The target was an ACT domain-containing protein from Streptomyces.

Target sequence: MTPAPLPAARLTVTLRDTREGLGRVVSTLRSVPVRELTYKVAADARAVAEIVLAPADAPRARHRLNRMVDVLAVTESAAPTP

Starting minibinder: FNYVYRRARDATPSTVLAAAVREVEKLPPSYFERLHFVPFPEGDAIGATVYRGDELIGVVKLRPED

No experiment stands behind these structures or binding outcomes; all were predicted by computation.

The first mutant put glutamate in place of the binder's Arg34, isoleucine in place of Pro39 and valine in place of Lys61. Arg34 had rested against target Lys40 and Pro39 against target Arg35, while Lys61 had no lasting contact. This variant was predicted to bind more strongly and became the reference, the design on which further swaps were built. Glu34 still met target Lys40, and Ile39 added a backbone hydrogen bond to target Arg35. Proline lacks the amide hydrogen used in strand pairing, and glutamate complements lysine's charge, so either swap may have helped.

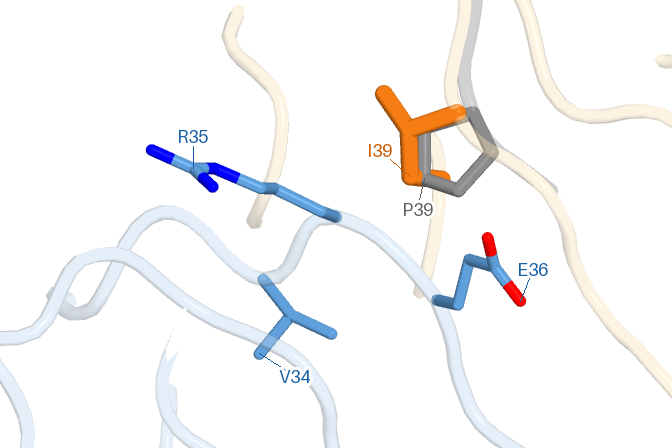
Isoleucine (orange) in place of Pro39 (gray), with target Val34, Arg35 and Glu36 in blue. Dashes in these pictures mark polar contacts in a single prediction; the text goes by what most predictions agree on, which may be fewer bonds.

Next came aspartate in place of Glu33, proline in place of Glu34 and isoleucine in place of Phe37. Glu33 had bonded to the backbone of target Val41, Glu34 had touched target Lys40, and Phe37 had lain against target Leu22 and Leu37. The computed call was no real difference, and the reference stayed. Ile37 kept the packing and backbone bond with target Leu37 but missed Leu22, Asp33 lost its bond, and Pro34 only grazed the target. This end of the strand pairing apparently tolerated some loosening.

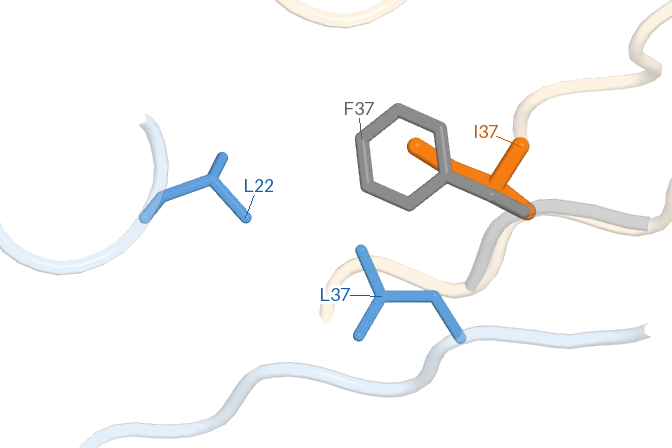
Isoleucine in place of Phe37, beside target Leu22 and Leu37.

Phenylalanine in place of Asn2, serine in place of Thr15 and asparagine in place of Asp66 changed positions with no stable hold on the target. Predicted binding improved over the reference, and all three swaps were carried forward. The new residues made no lasting contacts either, so the interface did not explain the gain.

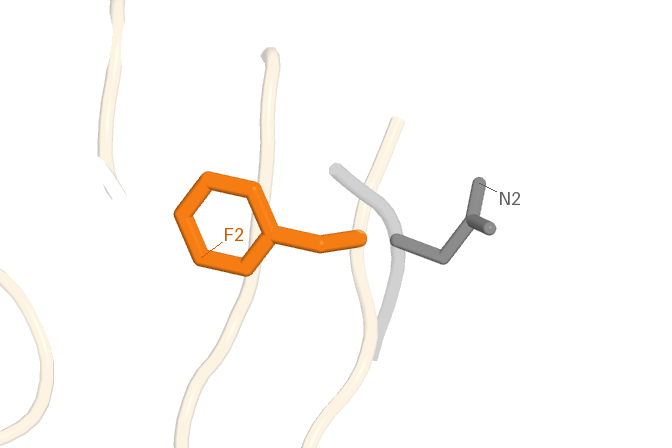
Phenylalanine in place of Asn2, with no target residue near enough to draw.

The binder's pairing strand then received phenylalanine in place of Leu35, tyrosine in place of Phe37 and tryptophan in place of Ile39. The old residues had made backbone bonds to target Tyr39, Leu37 and Arg35, respectively. The mutant was expected to bind far less strongly and was dropped. It could not be placed reliably on the target, perhaps because three larger side chains on one face of the strand crowded the pairing.

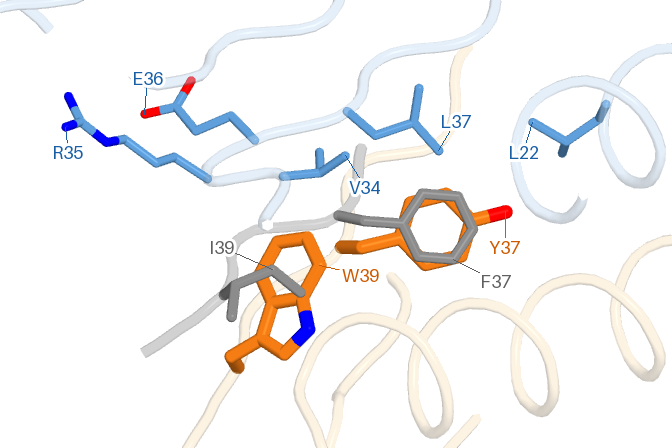
Tyrosine in place of Phe37 and tryptophan in place of Ile39, near target Leu22, Val34, Arg35 and Leu37.

Another mutant had leucine in place of Phe32, which had leaned on target Leu22, and valine in place of Ala48, which had no regular partner on the target. The prediction came out about even, and neither swap was kept. Leu32 only brushed target Leu22, Tyr39 and Val41, suggesting that close packing by the ring was dispensable here.

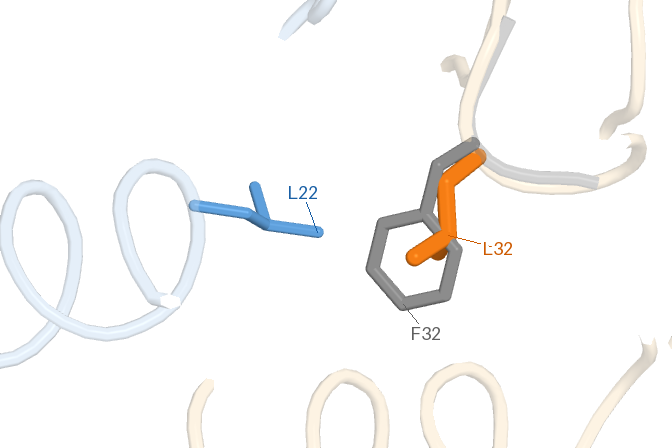
Leucine in place of Phe32, beside target Leu22.

Leucine in place of Phe32 was tried again, now with arginine in place of Tyr5 and glutamate in place of Arg63. Of the old residues, only Phe32 had consistently touched the target, at Leu22. Modelled binding held steady, leaving the reference unchanged. Leu32 again made glancing contacts, and the new charges found no target partner, which may be why they mattered little.

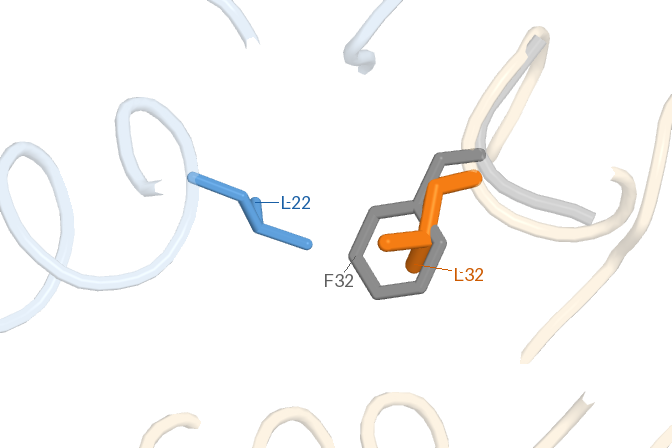
Target Leu22 with leucine in place of the binder's Phe32.

The binder's first helix took phenylalanine in place of Ser14, lysine in place of Ala18 and tyrosine in place of Val21. Ser14 had touched target Arg30 and bonded to the backbone of target Val32, Ala18 had skimmed target Val26, and Val21 had covered target Leu22 and Val26. The variant was predicted to bind about as strongly and was not adopted. Phe14 lay against target Val26, Leu29 and Arg30, Tyr21 also reached target Gly23, and Lys18 stayed peripheral. The added packing may have offset the lost hydrogen bond.

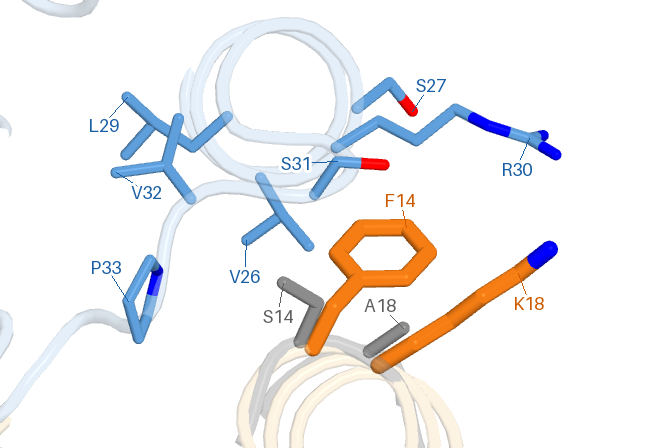
Phenylalanine in place of Ser14 and lysine in place of Ala18, near target Val26, Leu29, Arg30 and Val32.

Lysine in place of Leu17 came with phenylalanine in place of Glu33 and leucine in place of Phe37. Leu17 had nestled among target Val26, Val34 and Leu37, Glu33 had paired with target Val41, and Phe37 had met target Leu22 and Leu37. The computed verdict was far worse, and the swaps were discarded. No trustworthy complex emerged. Burying lysine's charge in a hydrophobic patch was a plausible cause, though it was not tested alone.

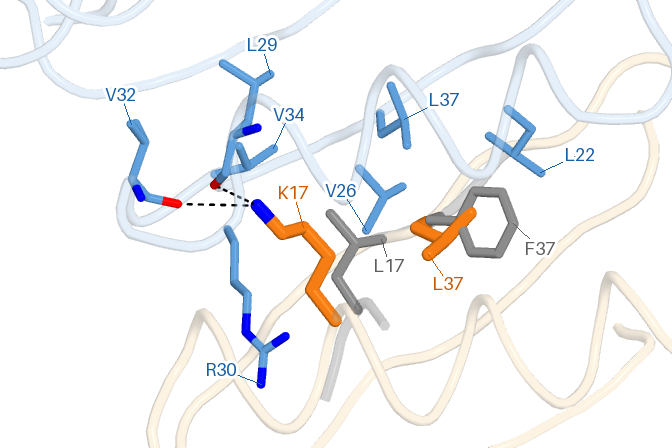
Lysine in place of Leu17 and leucine in place of Phe37, near target Leu22, Val26, Val34 and Leu37.

The following mutant carried lysine in place of Glu33, the backbone partner of target Val41, and isoleucine in place of Val38, which had touched target Glu36. Predicted binding stayed level, so the reference stood. Both new residues preserved those contacts. The charge reversal was probably tolerated because position 33 held the target through its main chain.

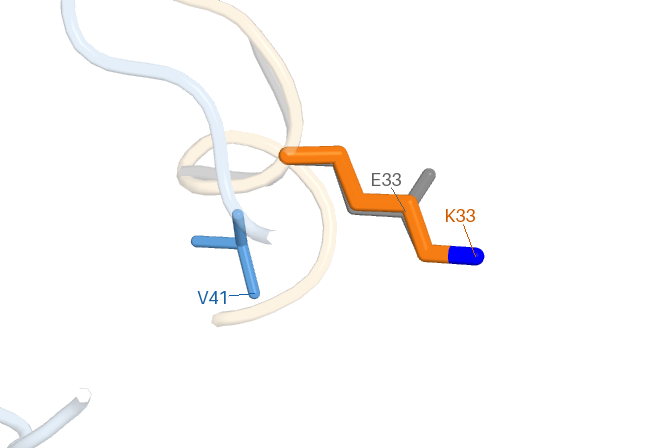
Lysine in place of Glu33, beside target Val41.

Alanine in place of Leu17 was combined with isoleucine in place of Ala18 and histidine in place of Glu33. Leu17 had filled the space between target Val26, Val34 and Leu37, Ala18 had scarcely reached target Val26, and Glu33 had bonded to target Val41. This variant was expected to bind less strongly and was set aside. His33 kept the backbone bond and Ile18 settled against target Val26 and Arg30, but Ala17 lost contact. Extra bulk next door apparently could not replace the leucine.

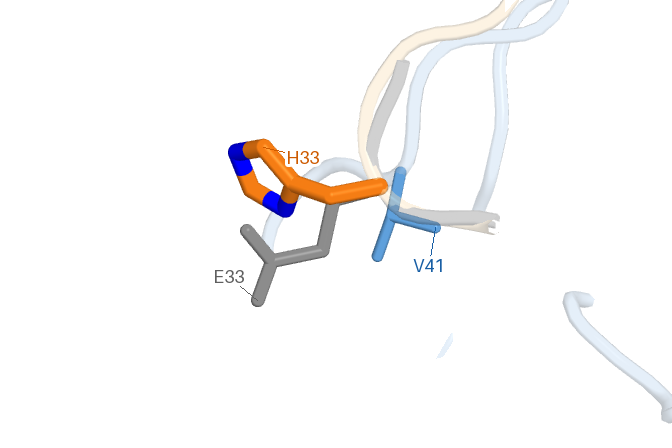
Histidine in place of Glu33, beside target Val41.

Lysine in place of Glu33 returned alongside alanine in place of Phe37, altering the partner of target Val41 and the ring that covered target Leu22 and Leu37. The predicted call was worse, and the reference was retained. Both backbone bonds survived, but Ala37 packed against neither leucine, and binder Phe32 slipped off target Leu22. Since Lys33 had been tolerated earlier, the missing bulk at position 37 was the likelier cause.

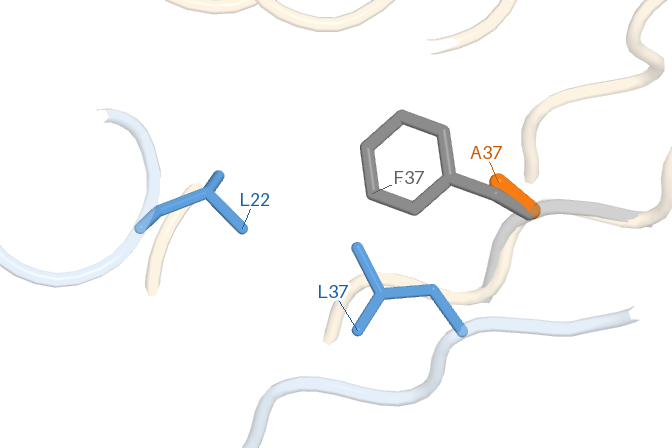
Alanine in place of Phe37, beside target Leu22 and Leu37.

Then came tryptophan in place of Phe32, serine in place of Leu35 and arginine in place of Phe37. Both phenylalanines had touched target Leu22, and Leu35 had paired with target Tyr39. Modelled binding deteriorated sharply against the reference, and nothing was kept. The bound arrangement was too uncertain to read, but polar and charged side chains may have spoiled the strand's hydrophobic face.

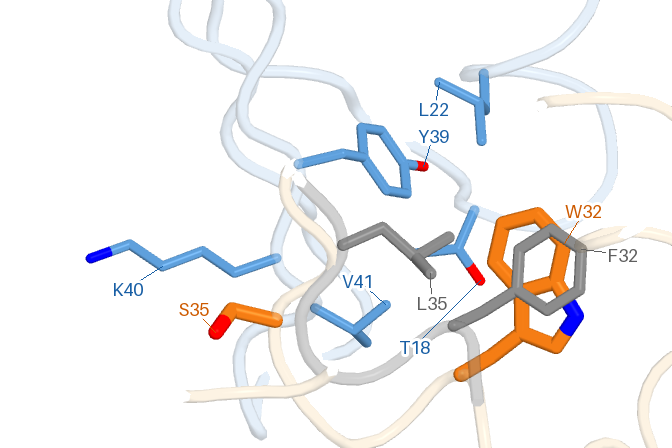
Tryptophan in place of Phe32 and serine in place of Leu35, near target Leu22, Tyr39 and Val41.

Proline in place of Phe1 was paired with valine in place of Ala48; neither old residue had steadily engaged the target. The mutant was predicted to bind more strongly and became the reference. Neither new residue gained a lasting contact, leaving the improvement unexplained. An effect on the binder's own fold was possible, although Val48 had brought no gain when it accompanied Leu32.

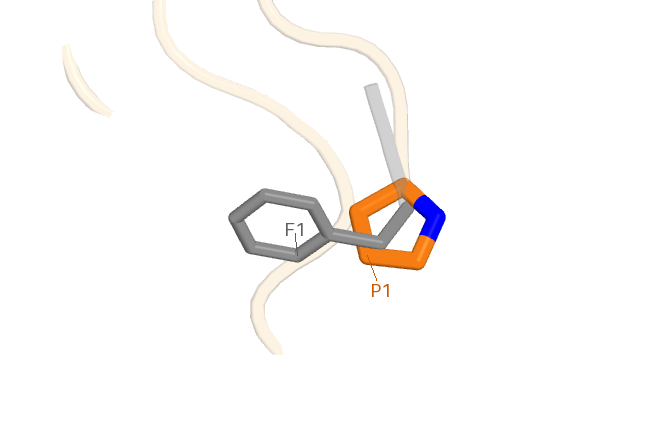
Proline in place of Phe1, with no target residue close enough to show.

A further mutant had phenylalanine in place of Pro13, leucine in place of Phe32 and methionine in place of Phe37. Pro13 had sat against target Pro33, and both rings against target Leu22. The computed result was much worse, so the reference stayed. Phe13 still met target Pro33 and Met37 held target Leu37, but Leu32 made only faint contacts, and binder Ser14 lost its bond to target Val32. Removing both rings may have uncovered target Leu22, or Phe13 may have disturbed the helix.

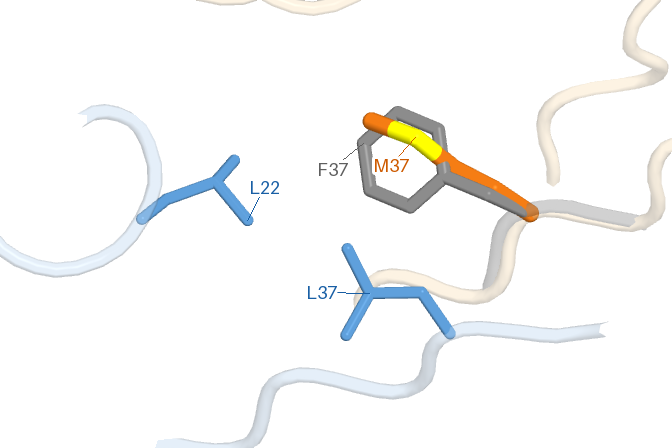
Methionine in place of Phe37, beside target Leu22 and Leu37.

Methionine in place of Phe37 also appeared with tryptophan in place of Glu25 and histidine in place of Leu35. Glu25 had grazed target Gly23, while Leu35 and Phe37 had paired with target Tyr39 and Leu37. This variant was expected to bind far more weakly and was rejected. The binder shifted: Met37 now paired with target Tyr39 and Ile39 with target Leu37, His35 lost contact, and Trp25 lay against target Arg19 and Glu20. The slipped strand register probably contributed, though no single swap could be blamed.

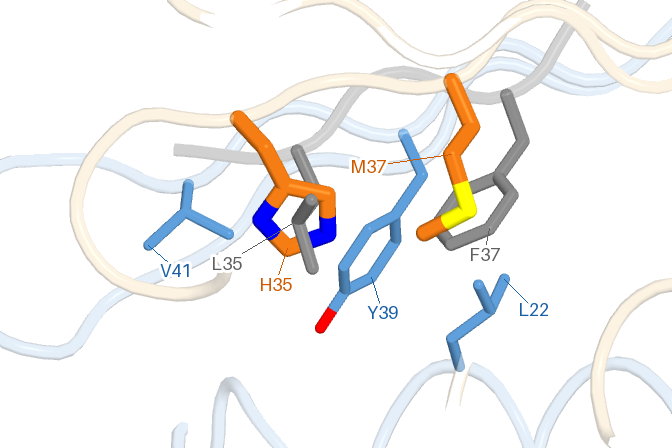
Methionine in place of Phe37 and histidine in place of Leu35, with the old binder laid onto the new pose near target Leu22, Tyr39 and Val41.

The same positions next received aspartate in place of Glu25, phenylalanine in place of Leu35 and tyrosine in place of Phe37, formerly the neighbours of target Gly23, Tyr39 and Leu37. The modelled call was worse, and the swaps were dropped. The strand kept its register and Tyr37 touched target Leu22 and Leu37, but binder Leu17 lost target Leu37 and binder Val21 lost target Val26. The bulkier strand may have nudged the helix away.

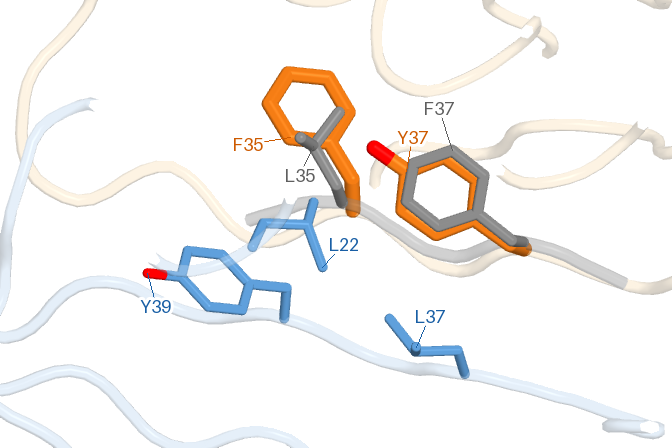
Tyrosine in place of Phe37 and phenylalanine in place of Leu35, near target Leu22, Leu37 and Tyr39.

Another mutant put tyrosine in place of each of Leu17, Phe32 and Leu35. These had engaged, respectively, the patch around target Val34, target Leu22 and the backbone of target Tyr39. Predicted binding fell far below the reference, which was kept. Tyr17 retained the packing and added a bond to the backbone of target Val34, and Tyr35 stayed paired. However, Tyr32 left target Leu22, and binder Ser14 lost its bond to target Val32. The contacts only partly explained so large a drop; crowding or buried hydroxyl groups may have added to it.

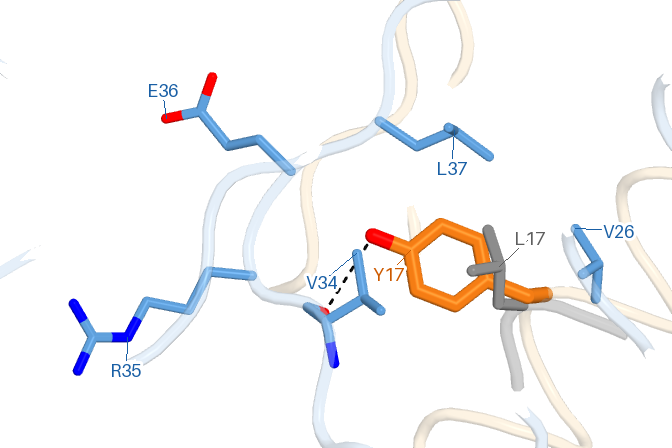
Tyrosine in place of Leu17, near target Val26, Val34 and Leu37.

Serine in place of Glu34 was joined by isoleucine in place of Phe37 and tyrosine in place of Ile39. Glu34 had touched target Lys40, Phe37 target Leu22 and Leu37, and Ile39 target Arg35. The variant was predicted to bind much less strongly and was not kept. Tyr39 lay against target Val34 and Arg35 without the backbone bond, Ser34 made only light contact, and neither Ile37 nor Phe32 held target Leu22. As Ile37 had been tolerated before, the loss more likely came from the other swaps or the combination.

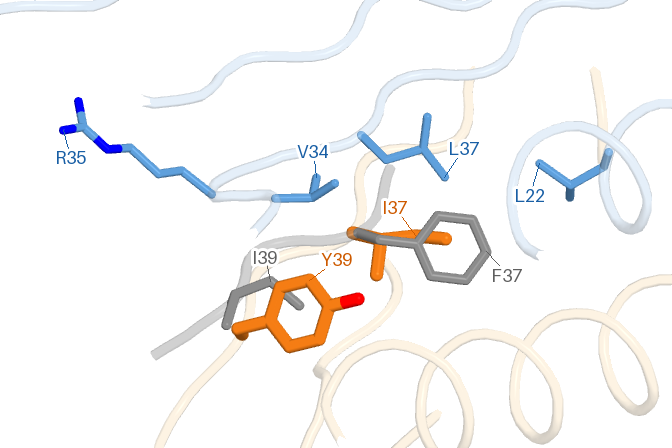
Isoleucine in place of Phe37 and tyrosine in place of Ile39, near target Leu22, Val34, Arg35 and Leu37.

The best design carried Pro1, Phe2, Ser15, Glu34, Ile39, Val48, Val61 and Asn66, and was predicted to bind far better than the start, through a confidently modelled interface.

Final sequence: PFYVYRRARDATPSSVLAAAVREVEKLPPSYFEELHFVIFPEGDAIGVTVYRGDELIGVVVLRPEN

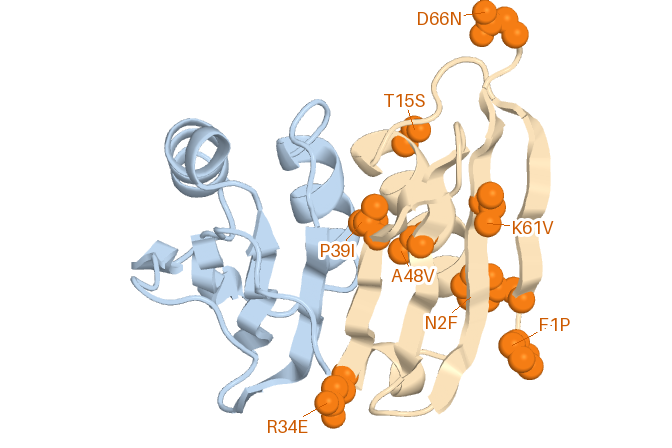
The final complex, with the target pale blue, the binder pale orange and side chains that differ from the start as orange spheres.

Overall, the predictions favored a binder whose positions 33, 35, 37 and 39 paired through the backbone with target Val41, Tyr39, Leu37 and Arg35. They favored leucine at binder position 35, isoleucine at 39 and a sizeable hydrophobe at 37, where phenylalanine reached target Leu22 and isoleucine was tolerated in one setting. Binder Glu34 sat by target Lys40, and binder His36 bonded to target Thr38. On the helix, the favored arrangement had Leu17 among target Val26, Val34 and Leu37, flanked by Ser14 and Val21, which accepted aromatic replacements in one mutant. Binder position 33 accepted either charge, and 32 accepted leucine while Phe37 remained.

The predictions disfavored combinations that put alanine or a charge at binder positions 17 or 37, methionine at 37, polar residues at 35, or larger aromatics at 17, 35, 37 or 39. Because swaps always came in groups, these preferences remained inferences, and some of the predicted gain arose at positions with no steady contact with the target.